Interviewer: What is the target, and where does the binder sit?

Designer: It is a HAMP domain-containing protein from a Myxococcales bacterium, possibly just one domain of it. The site is a mostly helical surface with both nonpolar and charged side chains, and an 88-residue minibinder lays two helices against it. All structures and effects on binding here are computed, not measured.

Interviewer: The target sequence is MIISLDVAQRIRVELTRLKRLRDGVLDAARAGDPSRTLTRAEELGCALDNTLGLVDAVLEAVEEDQPSGLEPQPALPRAPRARPTALRSKRGS

The starting binder, our initial reference, is MRRFKRGARKVLEKAPKDKMSPEERRRAAKFIIRNLIKAARRWRDDPEAEREIEEILDLLGLFIDALEAEVLNGSDSIWEEFKKALAA

This is the structural model for those sequences.
Amino acid sequence: MIISLDVAQRIRVELTRLKRLRDGVLDAARAGDPSRTLTRAEELGCALDNTLGLVDAVLEAVEEDQPSGLEPQPALPRAPRARPTALRSKRGS
Amino acid sequence: MRRFKRGARKVLEKAPKDKMSPEERRRAAKFIIRNLIKAARRWRDDPEAEREIEEILDLLGLFIDALEAEVLNGSDSIWEEFKKALAA
């Protein structure tokens, strides 16, 4: 259900890499270098595609492990909750 | 920036209220990268392309932040901000 610490760290690394690549495209654009800008933009696109594959796999695994996904916590029917407070409500006492 | 906004509307039409499906994330990413590359190819002959590149990179930064928030923190709030930025 929750992602492990190792998976979370992997995702943080990949997202940080994307931010760095994005900054690289910006730096190339500010340097007035169209060829470098295009090359860096293509690299960024590949990296983004890979990162989304990881994200999709992680989020899909979380959804498959969610109890509510298959049998929605029927516990939502708070009906059976013995009502300890209700006992004190003196229904008739 | 009319061309950019027109494509952005198409992406938003499919988006859930405050969340992005895997397909919507891929579509948004593809739109952003495709436009970035188009602007980079056009830039040599079009000064407006440089400004467009910077605006697209800002939108991508927000997209990355939205991914981070959803995956690591379980929050969809940045997707709302991203959708508004995409529609503007």
């Amino acid at each position: 259900m929750i992602i492990s610490l190792d998976v979370a760290q992997r995702i943080r690394v990949e997202l940080t890499r994307l931010k760095r690549l994005r900054d690289g495209v910006l730096d190339a654009a500010r340097a007035g270098d169209p060829s470098r800008t295009l090359t860096r933009a293509e690299e960024l696109g590949c990296a983004l595609d890979n990162t989304l594959g990881l994200v999709d796999a992680v989020l899909e695994a979380v959804e498959e492990d969610q109890p509510s996904g298959l049998e929605p916590q029927p516990a939502l029917p708070r009906a059976p909750r013995a009502r300890p407070t209700a006992l004190r409500s003196k229904r008739g006492s | 920036m009319r061309r950019f906004k027109r494509g952005a509307r198409k992406v938003l039409e499919k988006a859930p209220k405050d969340k992005m499906s895997p397909e919507e994330r891929r579509r948004a990413a593809k739109f952003i990268i495709r436009n970035l590359i188009k602007a980079a190819r056009r830039w040599r002959d079009d000064p407006e392309a440089e400004r467009e590149i910077e605006e697209i990179l800002d939108l991508l930064g927000l997209f990355i932040d939205a991914l981070e928030a959803e995956v690591l923190n379980g929050s969809d709030s940045i997707w709302e901000e991203f959708k508004k930025a995409l529609a503007a």

What does the binder mutation p.Lys19Phe do?

Designer: The binder's Lys19 lies in a loop and only grazes the target's Glu63. The variant scores level with the reference. Phenylalanine finds no lasting partner, although binder Glu70 now rests against target Leu59.

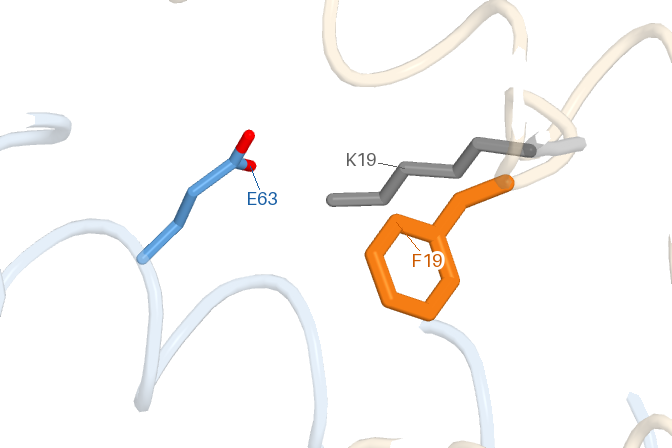
Binder p.Lys19Phe near target Glu63, with the old side chain gray, the new one orange and target residues blue. Here and below, any dashes link polar atoms that lie close in one sampled model; the discussion ignores those that don't recur across predictions.

Interviewer: And a polar residue there, p.Lys19Gln?

Designer: This replaces the same glancing contact with target Glu63, and predicted affinity is essentially unchanged. Glutamine makes no steady contact either, and binder Ala40 leaves target Thr37. With charged, aromatic and neutral polar residues all alike, this position probably contributes little.

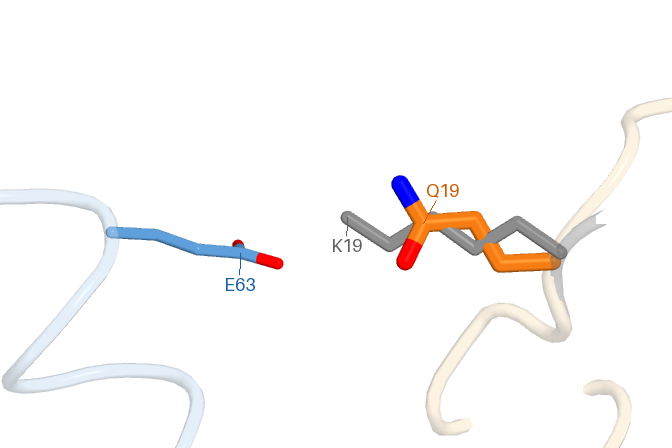
Binder p.Lys19Gln with target Glu63.

Interviewer: What about p.Glu70Ser?

Designer: Glu70, in the binder's second helix, brushes target Leu59. The calculation has no real preference. Serine just reaches target Met1, while binder Leu67 gains target Val55 and binder Ala40 loses target Thr37. The glutamate seems dispensable.

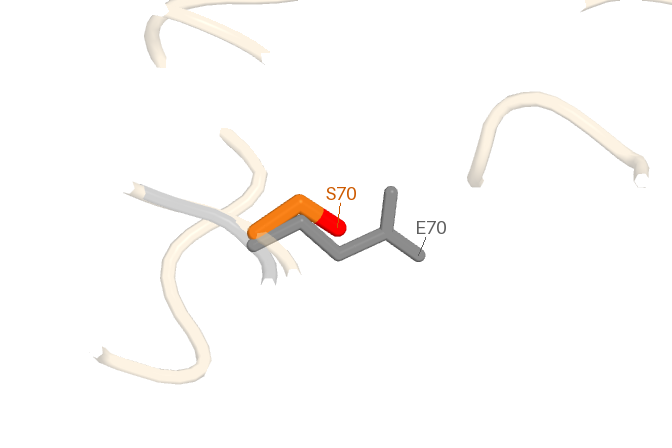
Binder p.Glu70Ser, with the old binder laid onto the new pose and no target residue close enough to draw.

Interviewer: How does the charge reversal p.Asp65Lys fare?

Designer: Asp65, also in the second helix, has only marginal contact with the target's Lys19. The variant scores about the same. The new lysine has no stable partner, and the original contact was probably too slight to matter.

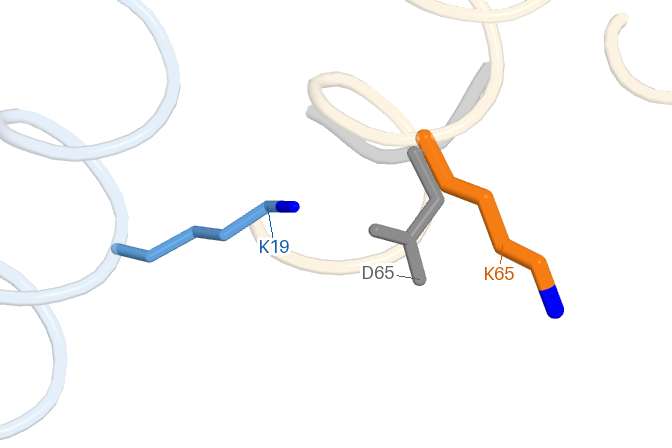
Binder p.Asp65Lys with target Lys19.

Interviewer: What happens with p.Ile64Leu?

Designer: Ile64 packs from the second helix against target Leu18 and Lys19. The swap is expected neither to help nor to hurt. Leucine keeps both partners, as suits a nonpolar residue of equal size. Binder Leu60 gains target Arg22, while binder Ala40 and Phe63 lose target Thr37 and Leu48, respectively.

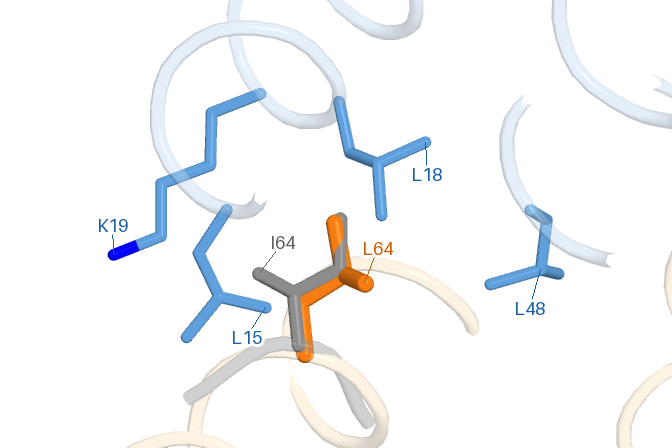
Binder p.Ile64Leu among target Leu15, Leu18, Lys19 and Leu48.

Interviewer: And p.Val71Phe?

Designer: Val71, near the end of the second helix, touches target Ile11, Val55 and Leu59. This mutation is favored by the calculation, so the variant becomes the reference. Phenylalanine contacts Ile11 and Val55 and reaches target Met1, though Leu59 drops away in this model. The larger side chain probably covers this nonpolar patch more fully.

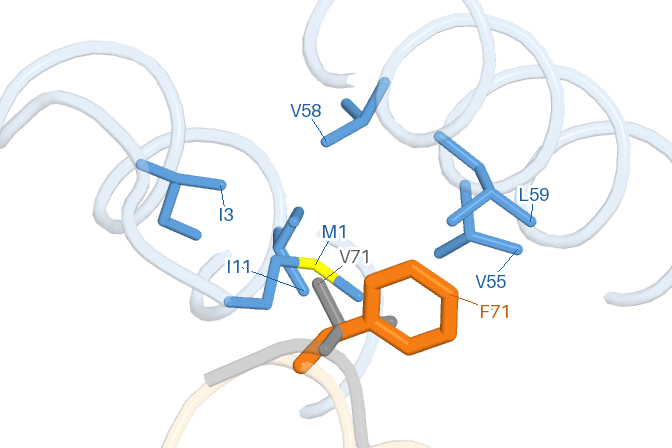
Binder p.Val71Phe with target Met1, Ile3, Ile11, Val55, Val58 and Leu59.

Interviewer: With Phe71 in place, what does p.Leu67Glu do?

Designer: Leu67, a helical turn earlier, lies against target Leu15 and Leu52. Predicted affinity decreases sharply, and the reference stays. Glutamate touches Leu15 and Val55 but no longer Leu52. Binder Arg25 loses its salt bridge to target Asp56, and binder Phe63 and Leu72 lose target Leu48 and Ile11. Burying a charge among nonpolar side chains is costly, which likely unsettles the wider interface.

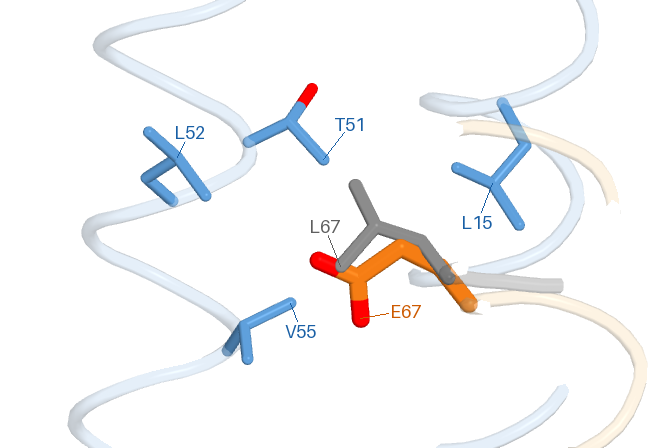
Binder p.Leu67Glu with target Leu15, Thr51, Leu52 and Val55.

Interviewer: What about p.Ile33Met?

Designer: Ile33, in the binder's first helix, sits on target Leu44, Gly45 and Leu48. The variant ties with the reference. Methionine holds the same partners, though binder Leu36 slips off target Val25. Either nonpolar chain appears able to cover this spot.

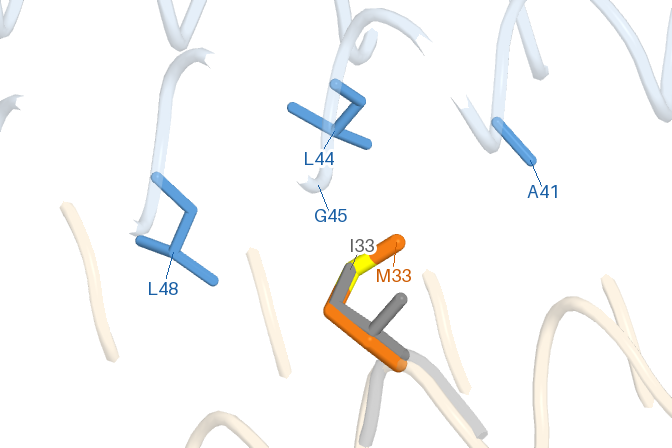
Binder p.Ile33Met with target Ala41, Leu44, Gly45 and Leu48.

Interviewer: Further along that helix, how does p.Ala40Leu do?

Designer: Ala40 rests on target Leu38. The mutation is disfavored by the calculation and is not kept. Leucine touches both Thr37 and Leu38 of the target, but binder Arg41 loses its contact with Leu38. The helices may approach too closely here to accommodate the extra bulk comfortably.

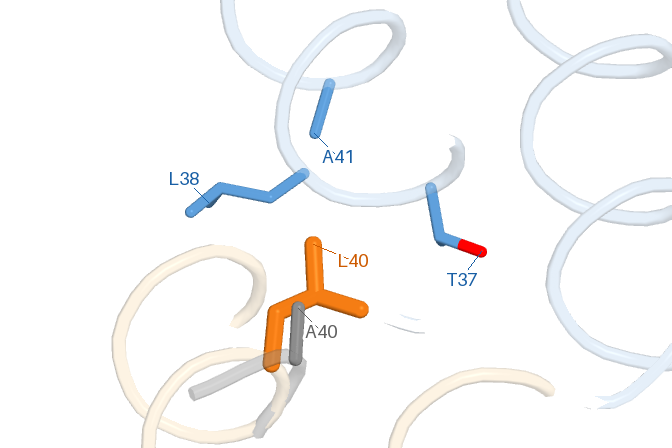
Binder p.Ala40Leu with target Thr37, Leu38 and Ala41.

Interviewer: And p.Arg26Lys?

Designer: In the reference, Arg26 of the first helix forms salt bridges with target Asp49 and Asp56 and leans on Leu52. Predicted affinity hardly moves. Lysine only skims Leu52 and Asp56, so those bridges seem to be worth less than they look.

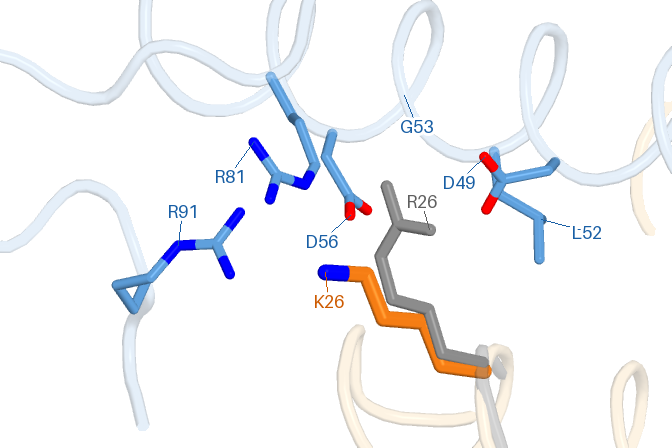
Binder p.Arg26Lys with nearby target residues including Asp49, Leu52 and Asp56.

Interviewer: What if the charge goes altogether, with p.Arg26Gln?

Designer: That replaces the same arginine, with its links to target Asp49, Leu52 and Asp56. The variant again scores alongside the reference. Glutamine hydrogen-bonds to Asp56, and binder Ile37 picks up target Glu42. A positive charge appears unnecessary here, perhaps because water competes well for exposed charges.

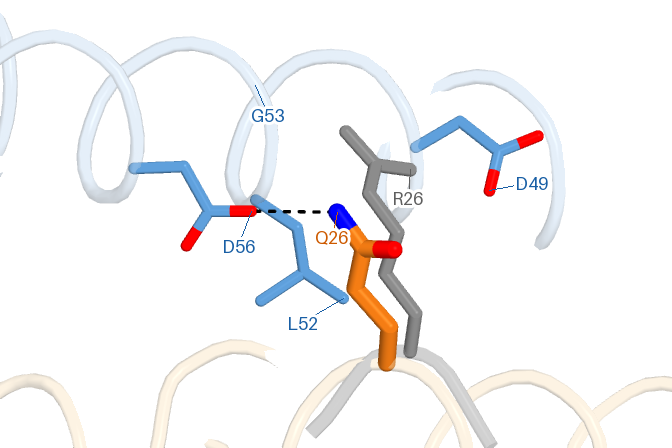
Binder p.Arg26Gln with target Asp49, Leu52, Gly53 and Asp56.

Interviewer: What does p.Trp43Leu do?

Designer: Trp43, at the end of the first helix, contacts target Ala29, Gly32, Pro34 and Thr37. The variant scores above the reference and takes its place. Leucine gives up Gly32 but keeps the others, and binder Glu50 now lies against target Arg30. A smaller nonpolar residue may fit better beside this target loop and let neighbors settle closer.

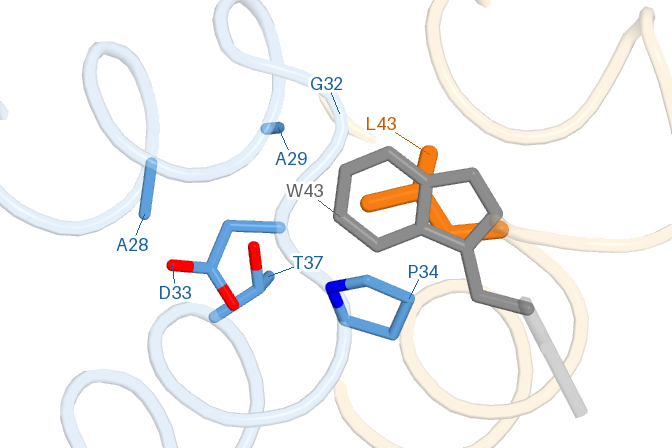
Binder p.Trp43Leu with target Ala28, Ala29, Gly32, Asp33, Pro34 and Thr37.

Interviewer: Carrying Leu43 and Phe71 forward, what about p.Glu54Lys?

Designer: Glu54, in the second helix, packs against target Leu26 and pairs with Arg30. The calculation treats the reversal as neutral. Lysine loses the salt bridge but retains Leu26, and binder Pro22 gains target Leu59. The carbon portion of the side chain may matter more than its charge.

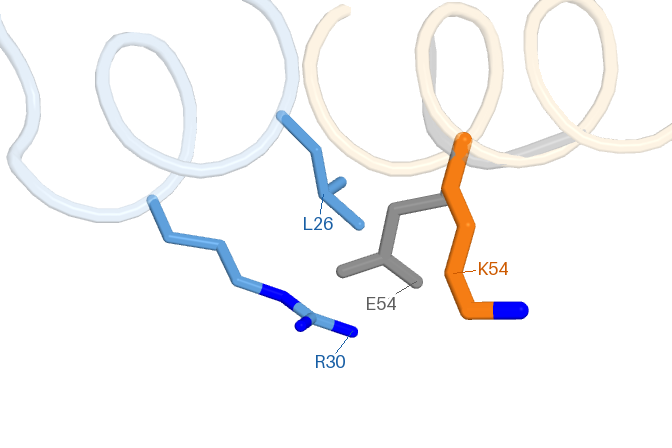
Binder p.Glu54Lys with target Leu26 and Arg30.

Interviewer: How about p.Ala29Leu?

Designer: The binder's Ala29, in the first helix, faces target Leu48. This mutation is expected to hurt, so alanine stays. Leucine adds target Leu52, and binder Phe71 gains target Val58. However, binder Ile33 loses target Leu44 and Leu48, and binder Leu60 also loses Leu44. The bigger side chain probably acts as a wedge, lifting its neighbors away.

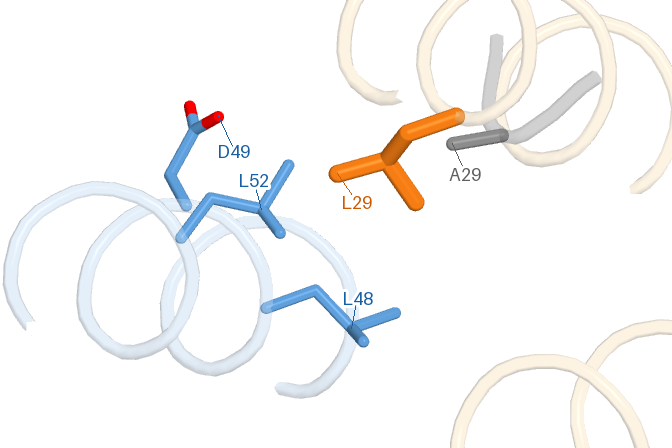
Binder p.Ala29Leu with target Leu48, Asp49 and Leu52.

Interviewer: And p.Arg41Glu?

Designer: Arg41, in the first helix, is by now only just in reach of target Leu38. Predicted affinity holds steady. Glutamate makes the same faint contact, suggesting that charge matters little at this edge.

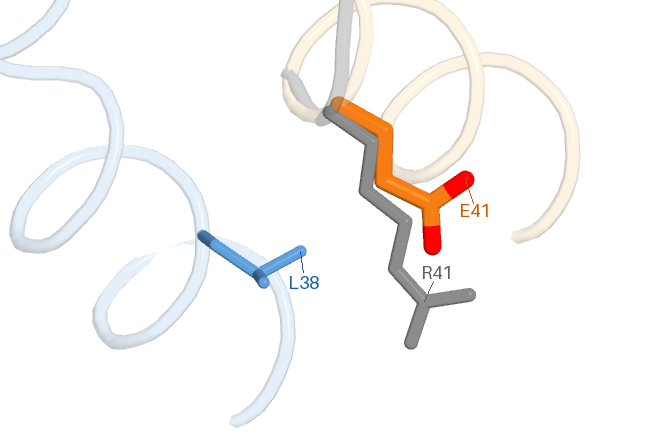
Binder p.Arg41Glu with target Leu38.

Interviewer: Returning to position 71, what does p.Phe71Met do?

Designer: In the current reference, Phe71 covers target Ile11, Val55 and Leu59. The variant scores on a par with it, and phenylalanine stays. Methionine keeps those partners and also reaches target Met1 and Val58. Since phenylalanine scores above valine and methionine matches it, nonpolar reach seems to count more than an aromatic ring.

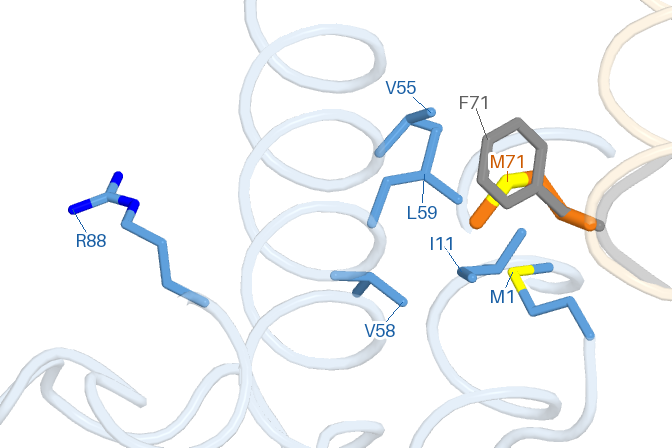
Binder p.Phe71Met with nearby target residues including Met1, Ile11, Val55, Val58 and Leu59.

Interviewer: What about p.Lys38Arg?

Designer: Lys38, in the first helix, has no consistent contact with the target. The mutation is neither favored nor disfavored. Arginine finds no partner either, so this looks like an exchange of similar charges outside the interface.

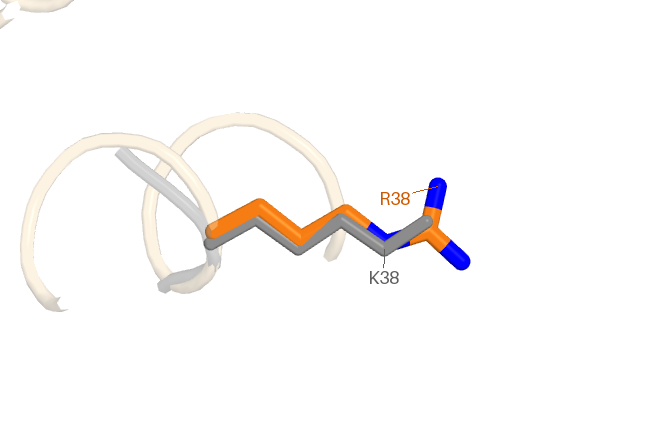
Binder p.Lys38Arg, with no target residue close enough to draw.

Interviewer: How does p.Glu68Leu fare?

Designer: Glu68, in the second helix, lies on target Leu15 and forms a salt bridge with target Lys19. The variant scores below the reference and is set aside. Leucine contacts target Arg12 and Leu15, and binder Asp65 takes over the bridge to Lys19. Meanwhile, binder Leu67 and Leu72 lose target Leu52 and Ile11. Glutamate probably suits this positively charged rim better, although the lost packing could also explain the drop.

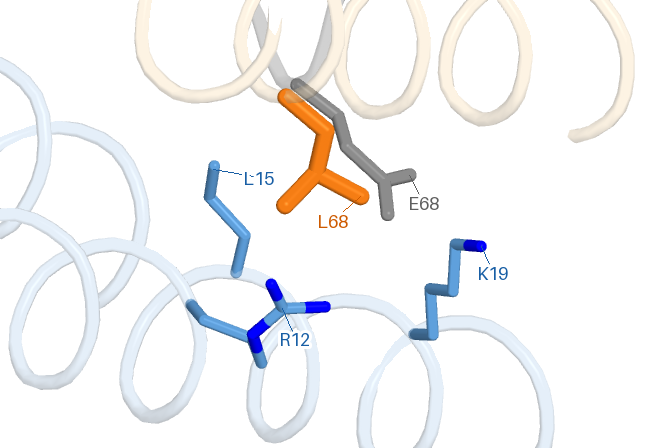
Binder p.Glu68Leu with target Arg12, Leu15 and Lys19.

Interviewer: And p.Ser75Asn?

Designer: Ser75 sits in a loop after the second helix, without a regular target partner. No real change in affinity is predicted. Asparagine is likewise unengaged, and although binder Ile64 loses target Leu15, that has no apparent cost.

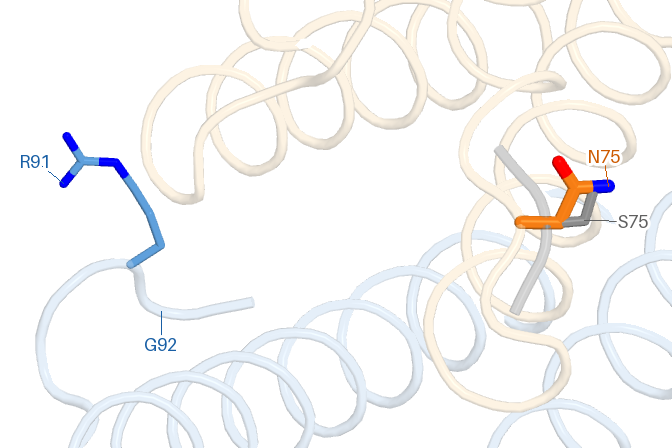
Binder p.Ser75Asn with target Arg91 and Gly92.

Interviewer: Which design comes out best overall?

Designer: The one carrying p.Val71Phe and p.Trp43Leu. It scores far above the starting binder, and its interface is predicted with confidence.

Its sequence is MRRFKRGARKVLEKAPKDKMSPEERRRAAKFIIRNLIKAARRLRDDPEAEREIEEILDLLGLFIDALEAEFLNGSDSIWEEFKKALAA

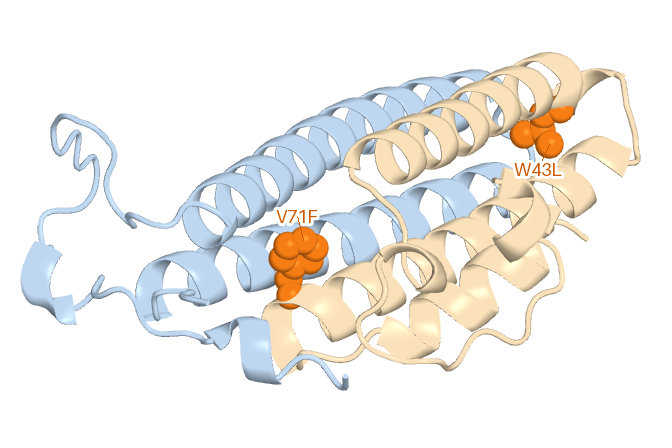
The final complex, with the target pale blue, the binder pale orange and the side chains that differ from the start as orange spheres.

Interviewer: So what does this target want from a binder?

Designer: The predictions favor continuous nonpolar packing, with side chains sized to each spot. In the binder's second helix, that means leucine at 67 against target Leu15 and Leu52, isoleucine or leucine at 64, and phenylalanine or methionine at 71 over target Ile11, Val55 and Leu59. Binder Leu57, Leu60, Phe63 and Leu72 extend that surface, though no variant tests them.

In the first helix, they favor isoleucine or methionine at 33, leucine over tryptophan at 43, and small alanines at 29 and 40.

Among the charged positions, they favor keeping binder Glu68 beside target Lys19, while the salt bridges from binder 26 and 54 appear optional. Those from binder Arg25 to target Asp56 and binder Asp58 to target Arg22 are untested. Binder positions 19, 38, 41, 65, 70 and 75 tolerate the changes tried.

By these calculations, the things to avoid are leucine's bulk at 29 or 40, trading the glutamate at 68 for leucine, and above all a buried negative charge at 67.